Changing a minibinder against a bacterial polysaccharide export protein

The starting design is a helical minibinder of 66 residues that rests its second and third helices against a bacterial polysaccharide biosynthesis/export family protein. All structures and binding effects described here are computed, and none has been measured.

Target: MTDLIRVSVWRNPELSVEVPVRSDGMVSVPLIDDVYAAGLTPPELKEVVTRELSEFVTAPDVTIIVLQMNSRFISVIGEVRRENRISLTQDLRVLEAIALAGGFTTFADKGDVRVVRRQSDGSETTYEFDYNAYVRGRAAGTNMVLQPGDTIIVPE

Starting design: SLMGFYDELERELKRAKSQEEVRRLLRRQARRAARYAREHGLEEENPIVLAQMLRLARRFMRALAQ

Predicted starting complex, target first:
């Protein structure tokens, strides 16, 4: 699945489009070359598109609306009742994601849950979540907020 | 006039052989029209001509996709 955005240009409906962010990270906007949108916030993309359209339209008024955030998923694997990919339509923490996966199985090592996060250089960082400590009022910070692409591993 | 750029685009598009060529021709004439509009105080009229150029180019793009 891909992210879907709306590029809206005030008073120029023929320039207004709903387009996917392609697998190469580009969006296609009428009149201008493909624009690299991956990694840009909506305000940053607005700035780029506005600059590019200025050759064709005086003082273009561009609005970027994110219609669908399909690239925002995390994975839960291992000793949960339903291994799953969970959409990050809102902020999720580790325990909430496990609950959405149906909770731990009876074989789960709840003290050794891992969150694997890929860094921009391709390396991976592993964070630990200890459910047993957490329920005793300890290690609250280890119930961390998940980011797109995180994998939660519940070992046996 | 600004419609002169539309007329020239139409003539060029009749000979275009690829979608890339259509996009290139559209950009060139749209840029020229926008410059002309700024130089002659026709910025209010330019969006109308631009919309017509875009619709025209889309028709040729569709024909070339077949």
């Amino acid at each position: 699945m891909t992210d879907l955005i709306r590029v809206s240009v005030w008073r120029n409906p023929e320039l207004s489009v709903e387009v996917p962010v392609r697998s190469d990270g580009m969006v296609s906007v009428p009149l201008i070359d493909d624009v690299y949108a991956a990694g840009l916030t909506p305000p940053e993309l607005k700035e780029v598109v506005t600059r590019e359209l200025s050759e064709f339209v005086t003082a273009p008024d561009v609005t970027i609306i994110v219609l669908q955030m399909n690239s925002r998923f995390i994975s839960v694997i291992g000793e949960v009742r339903r291994e799953n990919r969970i959409s990050l339509t809102q902020d999720l923490r580790v325990l909430e994601a496990i609950a959405l996966a149906g909770g731990f199985t009876t074989f789960a090592d709840k003290g050794d849950v891992r969150v694997v996060r890929r860094q921009s250089d391709g390396s991976e960082t592993t964070y630990e979540f200890d459910y047993n400590a957490y329920v005793r009022g300890r290690a609250a910070g280890t119930n961390m907020v998940l980011q797109p692409g995180d994998t939660i591993i519940v070992p046996e | 006039s600004l419609m002169g750029f539309y007329d020239e685009l139409e003539r060029e598009l009749k000979r275009a052989k690829s979608q890339e060529e259509v996009r290139r021709l559209l950009r060139r004439q749209a840029r020229r029209a926008a410059r002309y509009a700024r130089e002659h105080g026709l910025e209010e009229e330019n969006p109308i001509v631009l919309a017509q150029m875009l619709r025209l180019a889309r028709r040729f793009m569709r024909a070339l996709a077949q």

On the binder's second helix, L26 and R27 lie against target L31, while A30, R31 and A34 meet target F56. Binder R27 and R31 also form salt bridges with target D33 and E55, respectively. On the third helix, L50 touches target L31, L54 reaches target E14, L15 and L31, and A51, R55 and R58 gather around target E14. Each step is compared with the reference, the best design so far, and changes always name binder residues.

The first step is A30H, and its predicted effect is strongly negative. The alanine sits against target F56 on the second helix, and with histidine no reliable bound arrangement emerges. A polar ring probably cannot fit where a methyl group did.

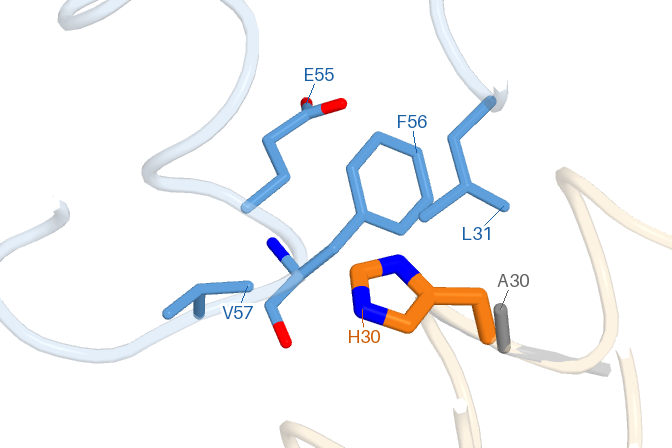
A30H overlaid on the reference pose near target L31, E55, F56 and V57, with the old side chain gray, the new one orange and target residues blue. These views use one predicted model apiece and draw its polar contacts as dashes; the text goes by what most predictions agree on, which may be fewer bonds.

L54K, on the third helix, is computed to be highly unfavorable. The leucine touches target E14, L15 and L31, whereas the lysine variant has no dependable pose. Pairing with E14 might look attractive, but putting a charge beside the target's leucines is likely costly.

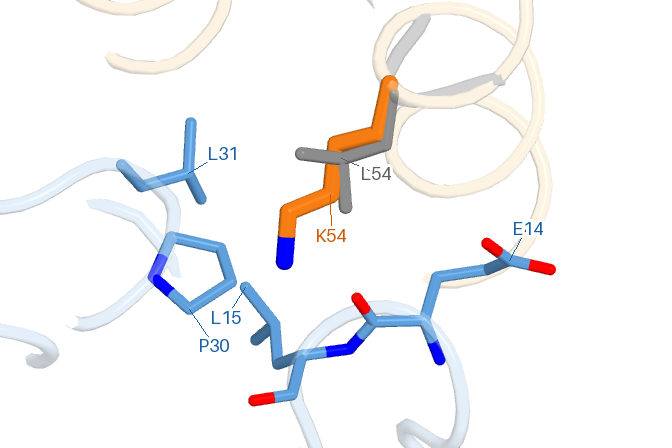
L54K overlaid on the reference pose beside target E14, L15, P30 and L31.

For L54W the predicted effect is also strongly negative, and the binder again cannot be placed with confidence. Tryptophan is hydrophobic but much bulkier than leucine, which suggests that shape matters here too.

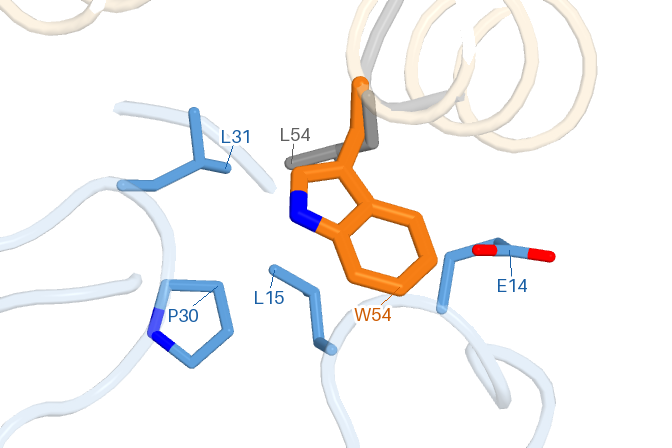
L54W overlaid on the reference pose beside target E14, L15, P30 and L31.

P47E has a positive predicted effect and becomes the reference. Early in the third helix, the proline only grazes target N12, and the glutamate only grazes target V57. Binder N46 actually loses its hydrogen bond to the backbone of target F56, so the contacts do not explain the gain.

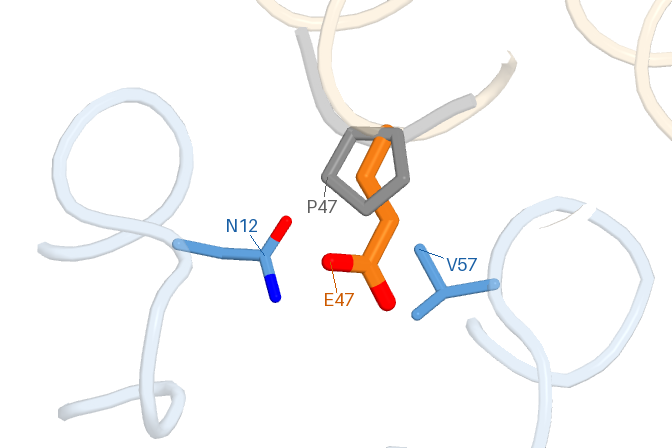
P47E with target N12 and V57.

A33M is computed to be favorable and is carried forward. Neither side chain at this second-helix position keeps contact with the target. However, binder N46 regains its bond to the target F56 backbone, and binder E47 now settles against target V57. Methionine may act indirectly, by adjusting how the binder's helices sit together.

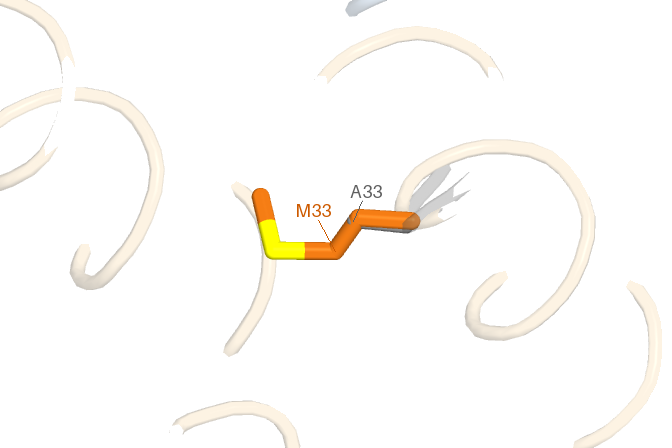
A33M, with no target residue near enough to be drawn.

With R38D the predicted effect is neutral, and the reference stays. In the reference, this arginine late in the second helix donates a hydrogen bond to the backbone of target S54. Aspartate makes no lasting contact, so that bond appears dispensable.

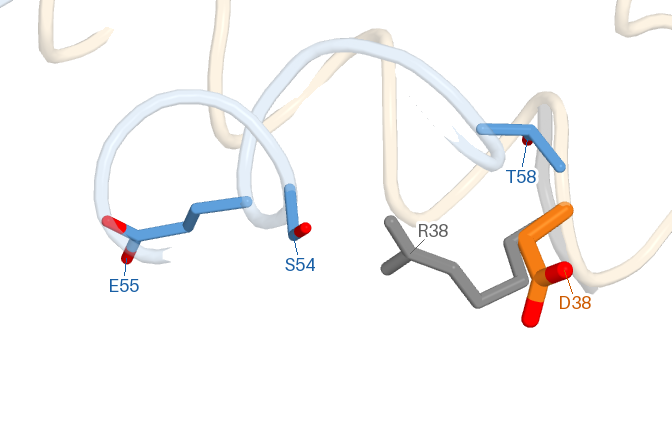
R38D with target S54, E55 and T58.

K17R+Y36E+E47R has a positive predicted effect, and all three changes enter the reference. Binder positions 17, in a loop, and 36, in the second helix, stay clear of the target. R47 exchanges the glutamate's contact with target V57 for packing against target R11 and N12 and a hydrogen bond to the R11 backbone, despite bringing like charges together. Salt bridges also appear between binder E44 and target R11, and between binder R23 and target D33. Position 47 is the most visible contributor, but the credit cannot be divided among changes made together.

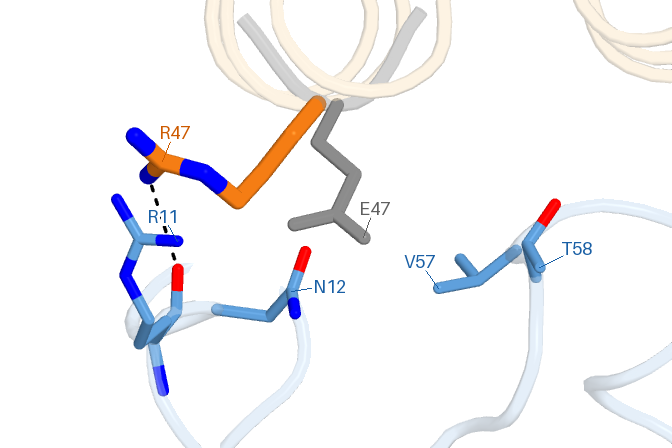
E47R with target R11, N12, V57 and T58.

R27F is computed to be strongly unfavorable. The arginine lays its long chain against target L31 and F56 and pairs its tip with target D33. Phenylalanine keeps only the F56 contact. Binder R23 also loses its bridge to D33, and binder E20 no longer lies near that like charge. The rigid ring seems to loosen the hold on this side of the site.

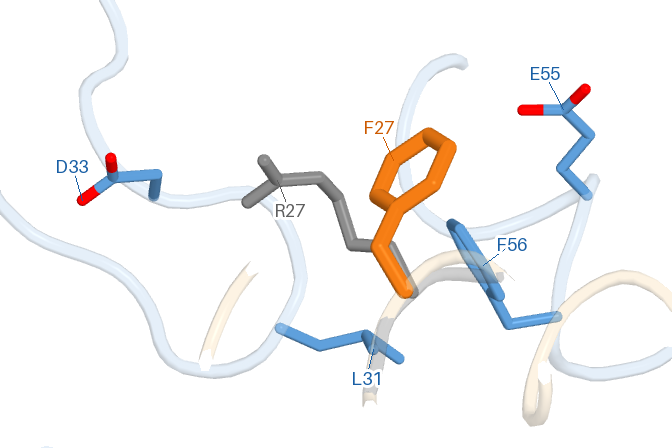
R27F with target L31, D33, E55 and F56.

The predicted effect of L54R is strongly negative. The reference leucine now rests on target E14 and L15, and arginine leaves the binder without a credible pose. As with lysine, a long charged chain appears to be a poor substitute for compact nonpolar packing.

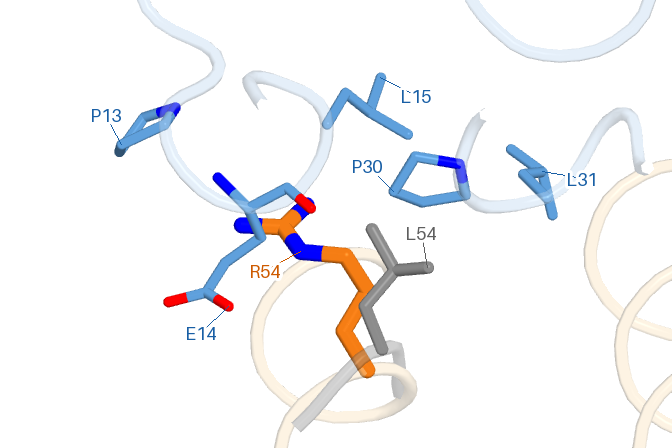
L54R overlaid on the reference pose beside target P13, E14, L15, P30 and L31.

L54N is likewise computed to be very unfavorable, with no reliable placement. Asparagine is close to leucine in size but polar, so the right size alone does not seem enough next to target L15.

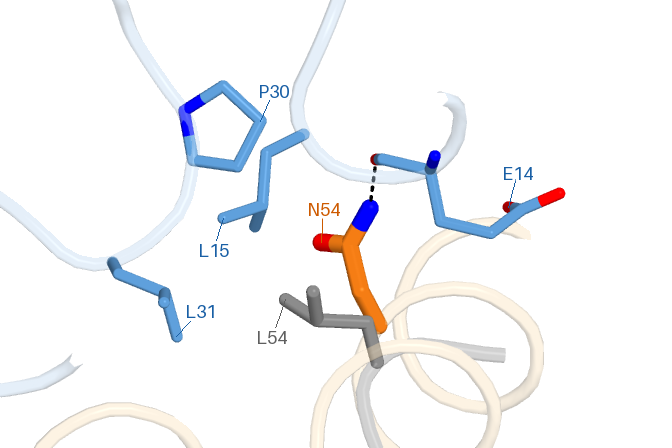
L54N with target E14, L15, P30 and L31.

For R27P+R31Q+E44G the predicted effect is strongly negative. The replaced residues form salt bridges with target D33, E55 and R11, respectively, and both arginines also touch target F56. The variant has no trustworthy pose. Besides removing charges, it puts proline and glycine into helices, which they tend to destabilize, so no single cause can be picked out.

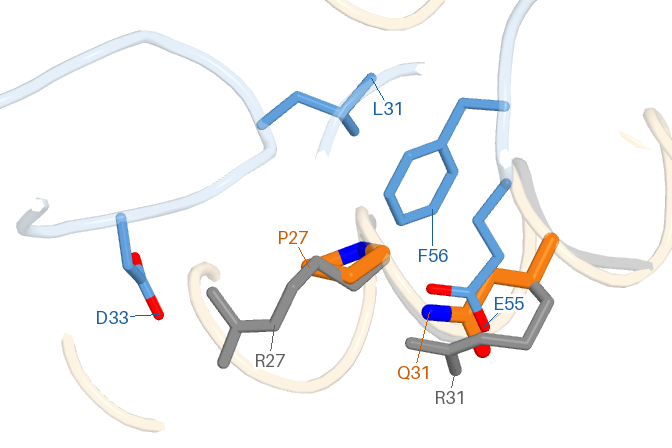
R27P and R31Q overlaid on the reference pose near target L31, D33, E55 and F56.

R31K+R38Q+L54Y is computed to be highly unfavorable. The lysine preserves the arginine's packing on target E55 and F56 and its bridge to E55. The glutamine gives up hydrogen bonds to the backbone of target S54 and E55. The tyrosine still touches target E14 but trades L15 for P30, and binder R58 loses its bridge to E14. Earlier results at positions 38 and 54 make tyrosine the likeliest cause, though it is not tested alone.

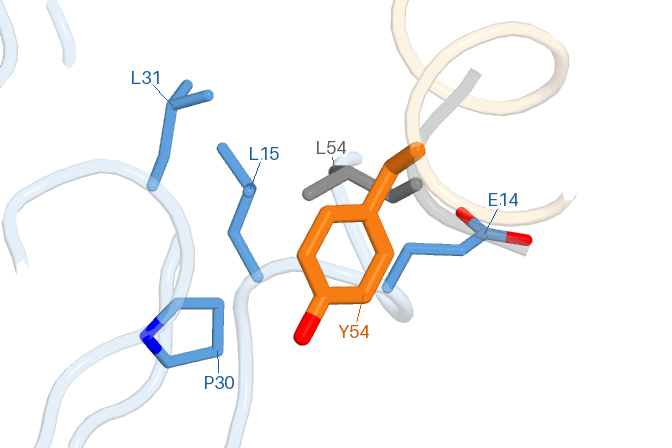
L54Y with target E14, L15, P30 and L31.

A51T has a neutral predicted effect and is not kept. The alanine, on the third helix, rests against target E14, which threonine merely brushes. Binder R47 slips off target N12, and binder E20 is no longer close to target D33. These shifts appear to matter little overall.

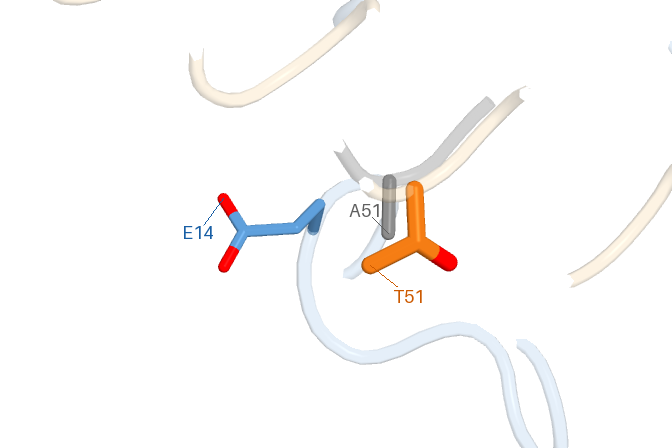
A51T with target E14.

A51N is also computed to make little difference, leaving the reference in place. Asparagine keeps the packing on target E14 and adds a hydrogen bond to its backbone, while binder R23 and E20 lose their interactions with target D33. Position 51 seems to accept modest polar side chains, but an extra hydrogen bond need not bring a net gain.

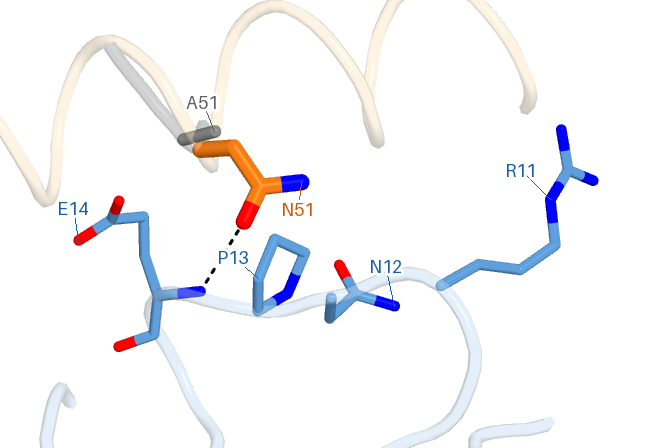
A51N with target R11, N12, P13 and E14.

For A30F the predicted effect is strongly negative. Phenylalanine reaches target L31 as well as the F56 that alanine touches. Meanwhile, binder L50 shifts from target L31 to L15, and binder R23 and E20 disengage from target D33. Together with the histidine result, this suggests that a ring here crowds the interface, even when it adds a contact of its own.

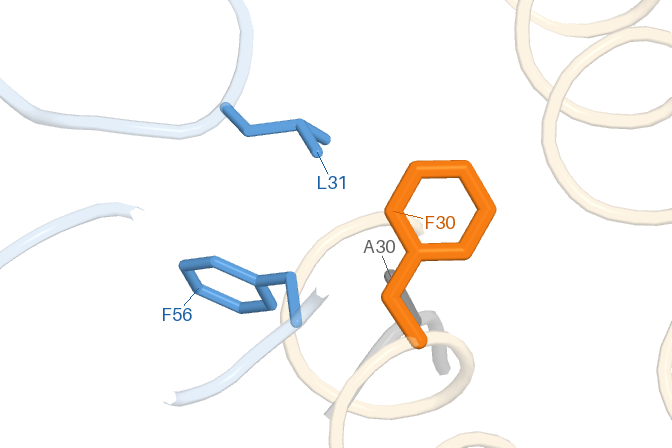
A30F with target L31 and F56.

The predicted effect of R27I is neutral, so arginine stays. Isoleucine cannot bridge to target D33, but it keeps the packing on both target L31 and F56. Binder R23 holds its own bridge and gains a hydrogen bond to the backbone of target I32, binder L54 returns to target L31, and binder E20 leaves the vicinity of D33. Set beside R27F, this suggests that well-fitted aliphatic packing matters more at position 27 than charge.

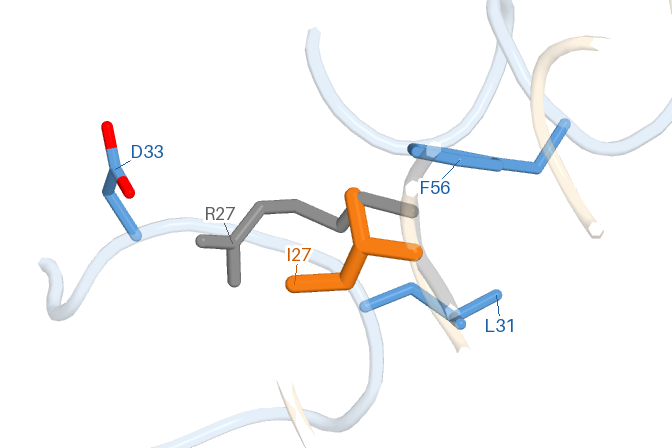
R27I with target L31, D33 and F56.

R32K+E36Y+L54I is computed to be unfavorable. Positions 32 and 36 on the second helix make no sustained target contact before or after, and isoleucine touches target E14 and L15 just as leucine does. The contacts therefore do not account for the loss. Isoleucine's different branching or the return of tyrosine at 36 could contribute, but neither is isolated.

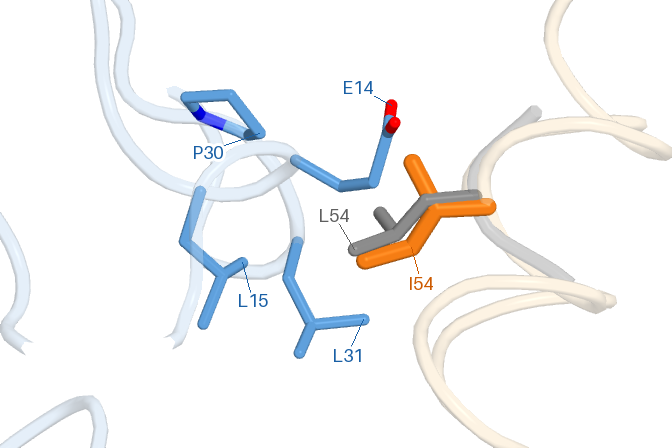
L54I with target E14, L15, P30 and L31.

A34I+R38L+R58K has a strongly negative predicted effect. In the reference, A34 lies against target F56, R38 bonds to the backbone of target S54 and E55, and R58 grips target E14 through both backbone and side chain. No convincing pose remains. Isoleucine may crowd F56, and lysine may not reproduce arginine's hold on E14, but these effects cannot be separated.

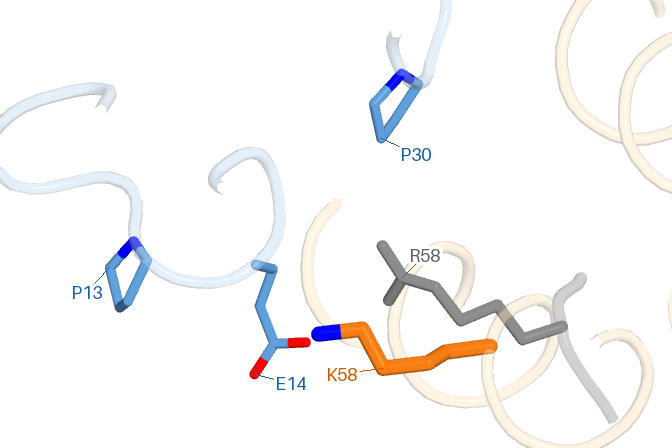
R58K with target P13, E14 and P30.

The best design overall is the reference established by K17R+Y36E+E47R. It differs from the start by K17R+A33M+Y36E+P47R, has a confidently modelled interface, and is computed to be much more favorable than the starting design.

Final design: SLMGFYDELERELKRARSQEEVRRLLRRQARRMAREAREHGLEEENRIVLAQMLRLARRFMRALAQ

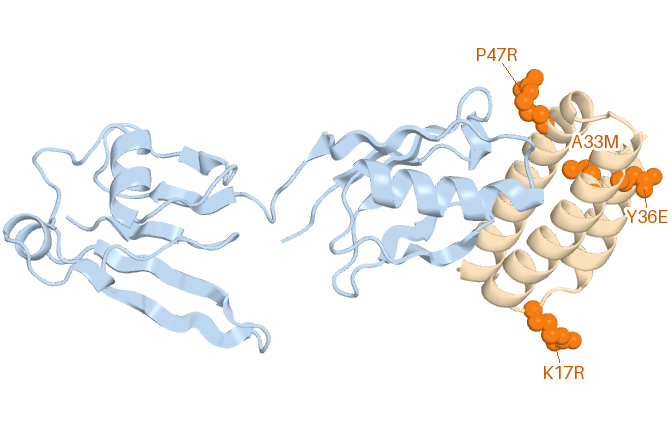
The whole final complex, with the target pale blue, the binder pale orange and side chains that differ from the start as orange spheres.

For this target, the predictions favor close nonpolar packing on its L15, L31 and F56. The clearest preferences in the binder are leucine at 54, a small alanine at 30, and arginine or isoleucine at 27. Binder L26, A34 and L50 complete that surface, though none is changed alone. Around it, the best model pairs binder R23 and R27 with target D33, binder R31 with target E55, binder R55 and R58 with target E14, and binder E44 with target R11. The predictions also favor methionine at binder position 33, away from the target, and arginine at 47 in the company of R17 and E36. Binder positions 38 and 51 have some latitude. What they argue against is a ring at 27 or 30, and a charged, polar or bulky aromatic side chain at 54.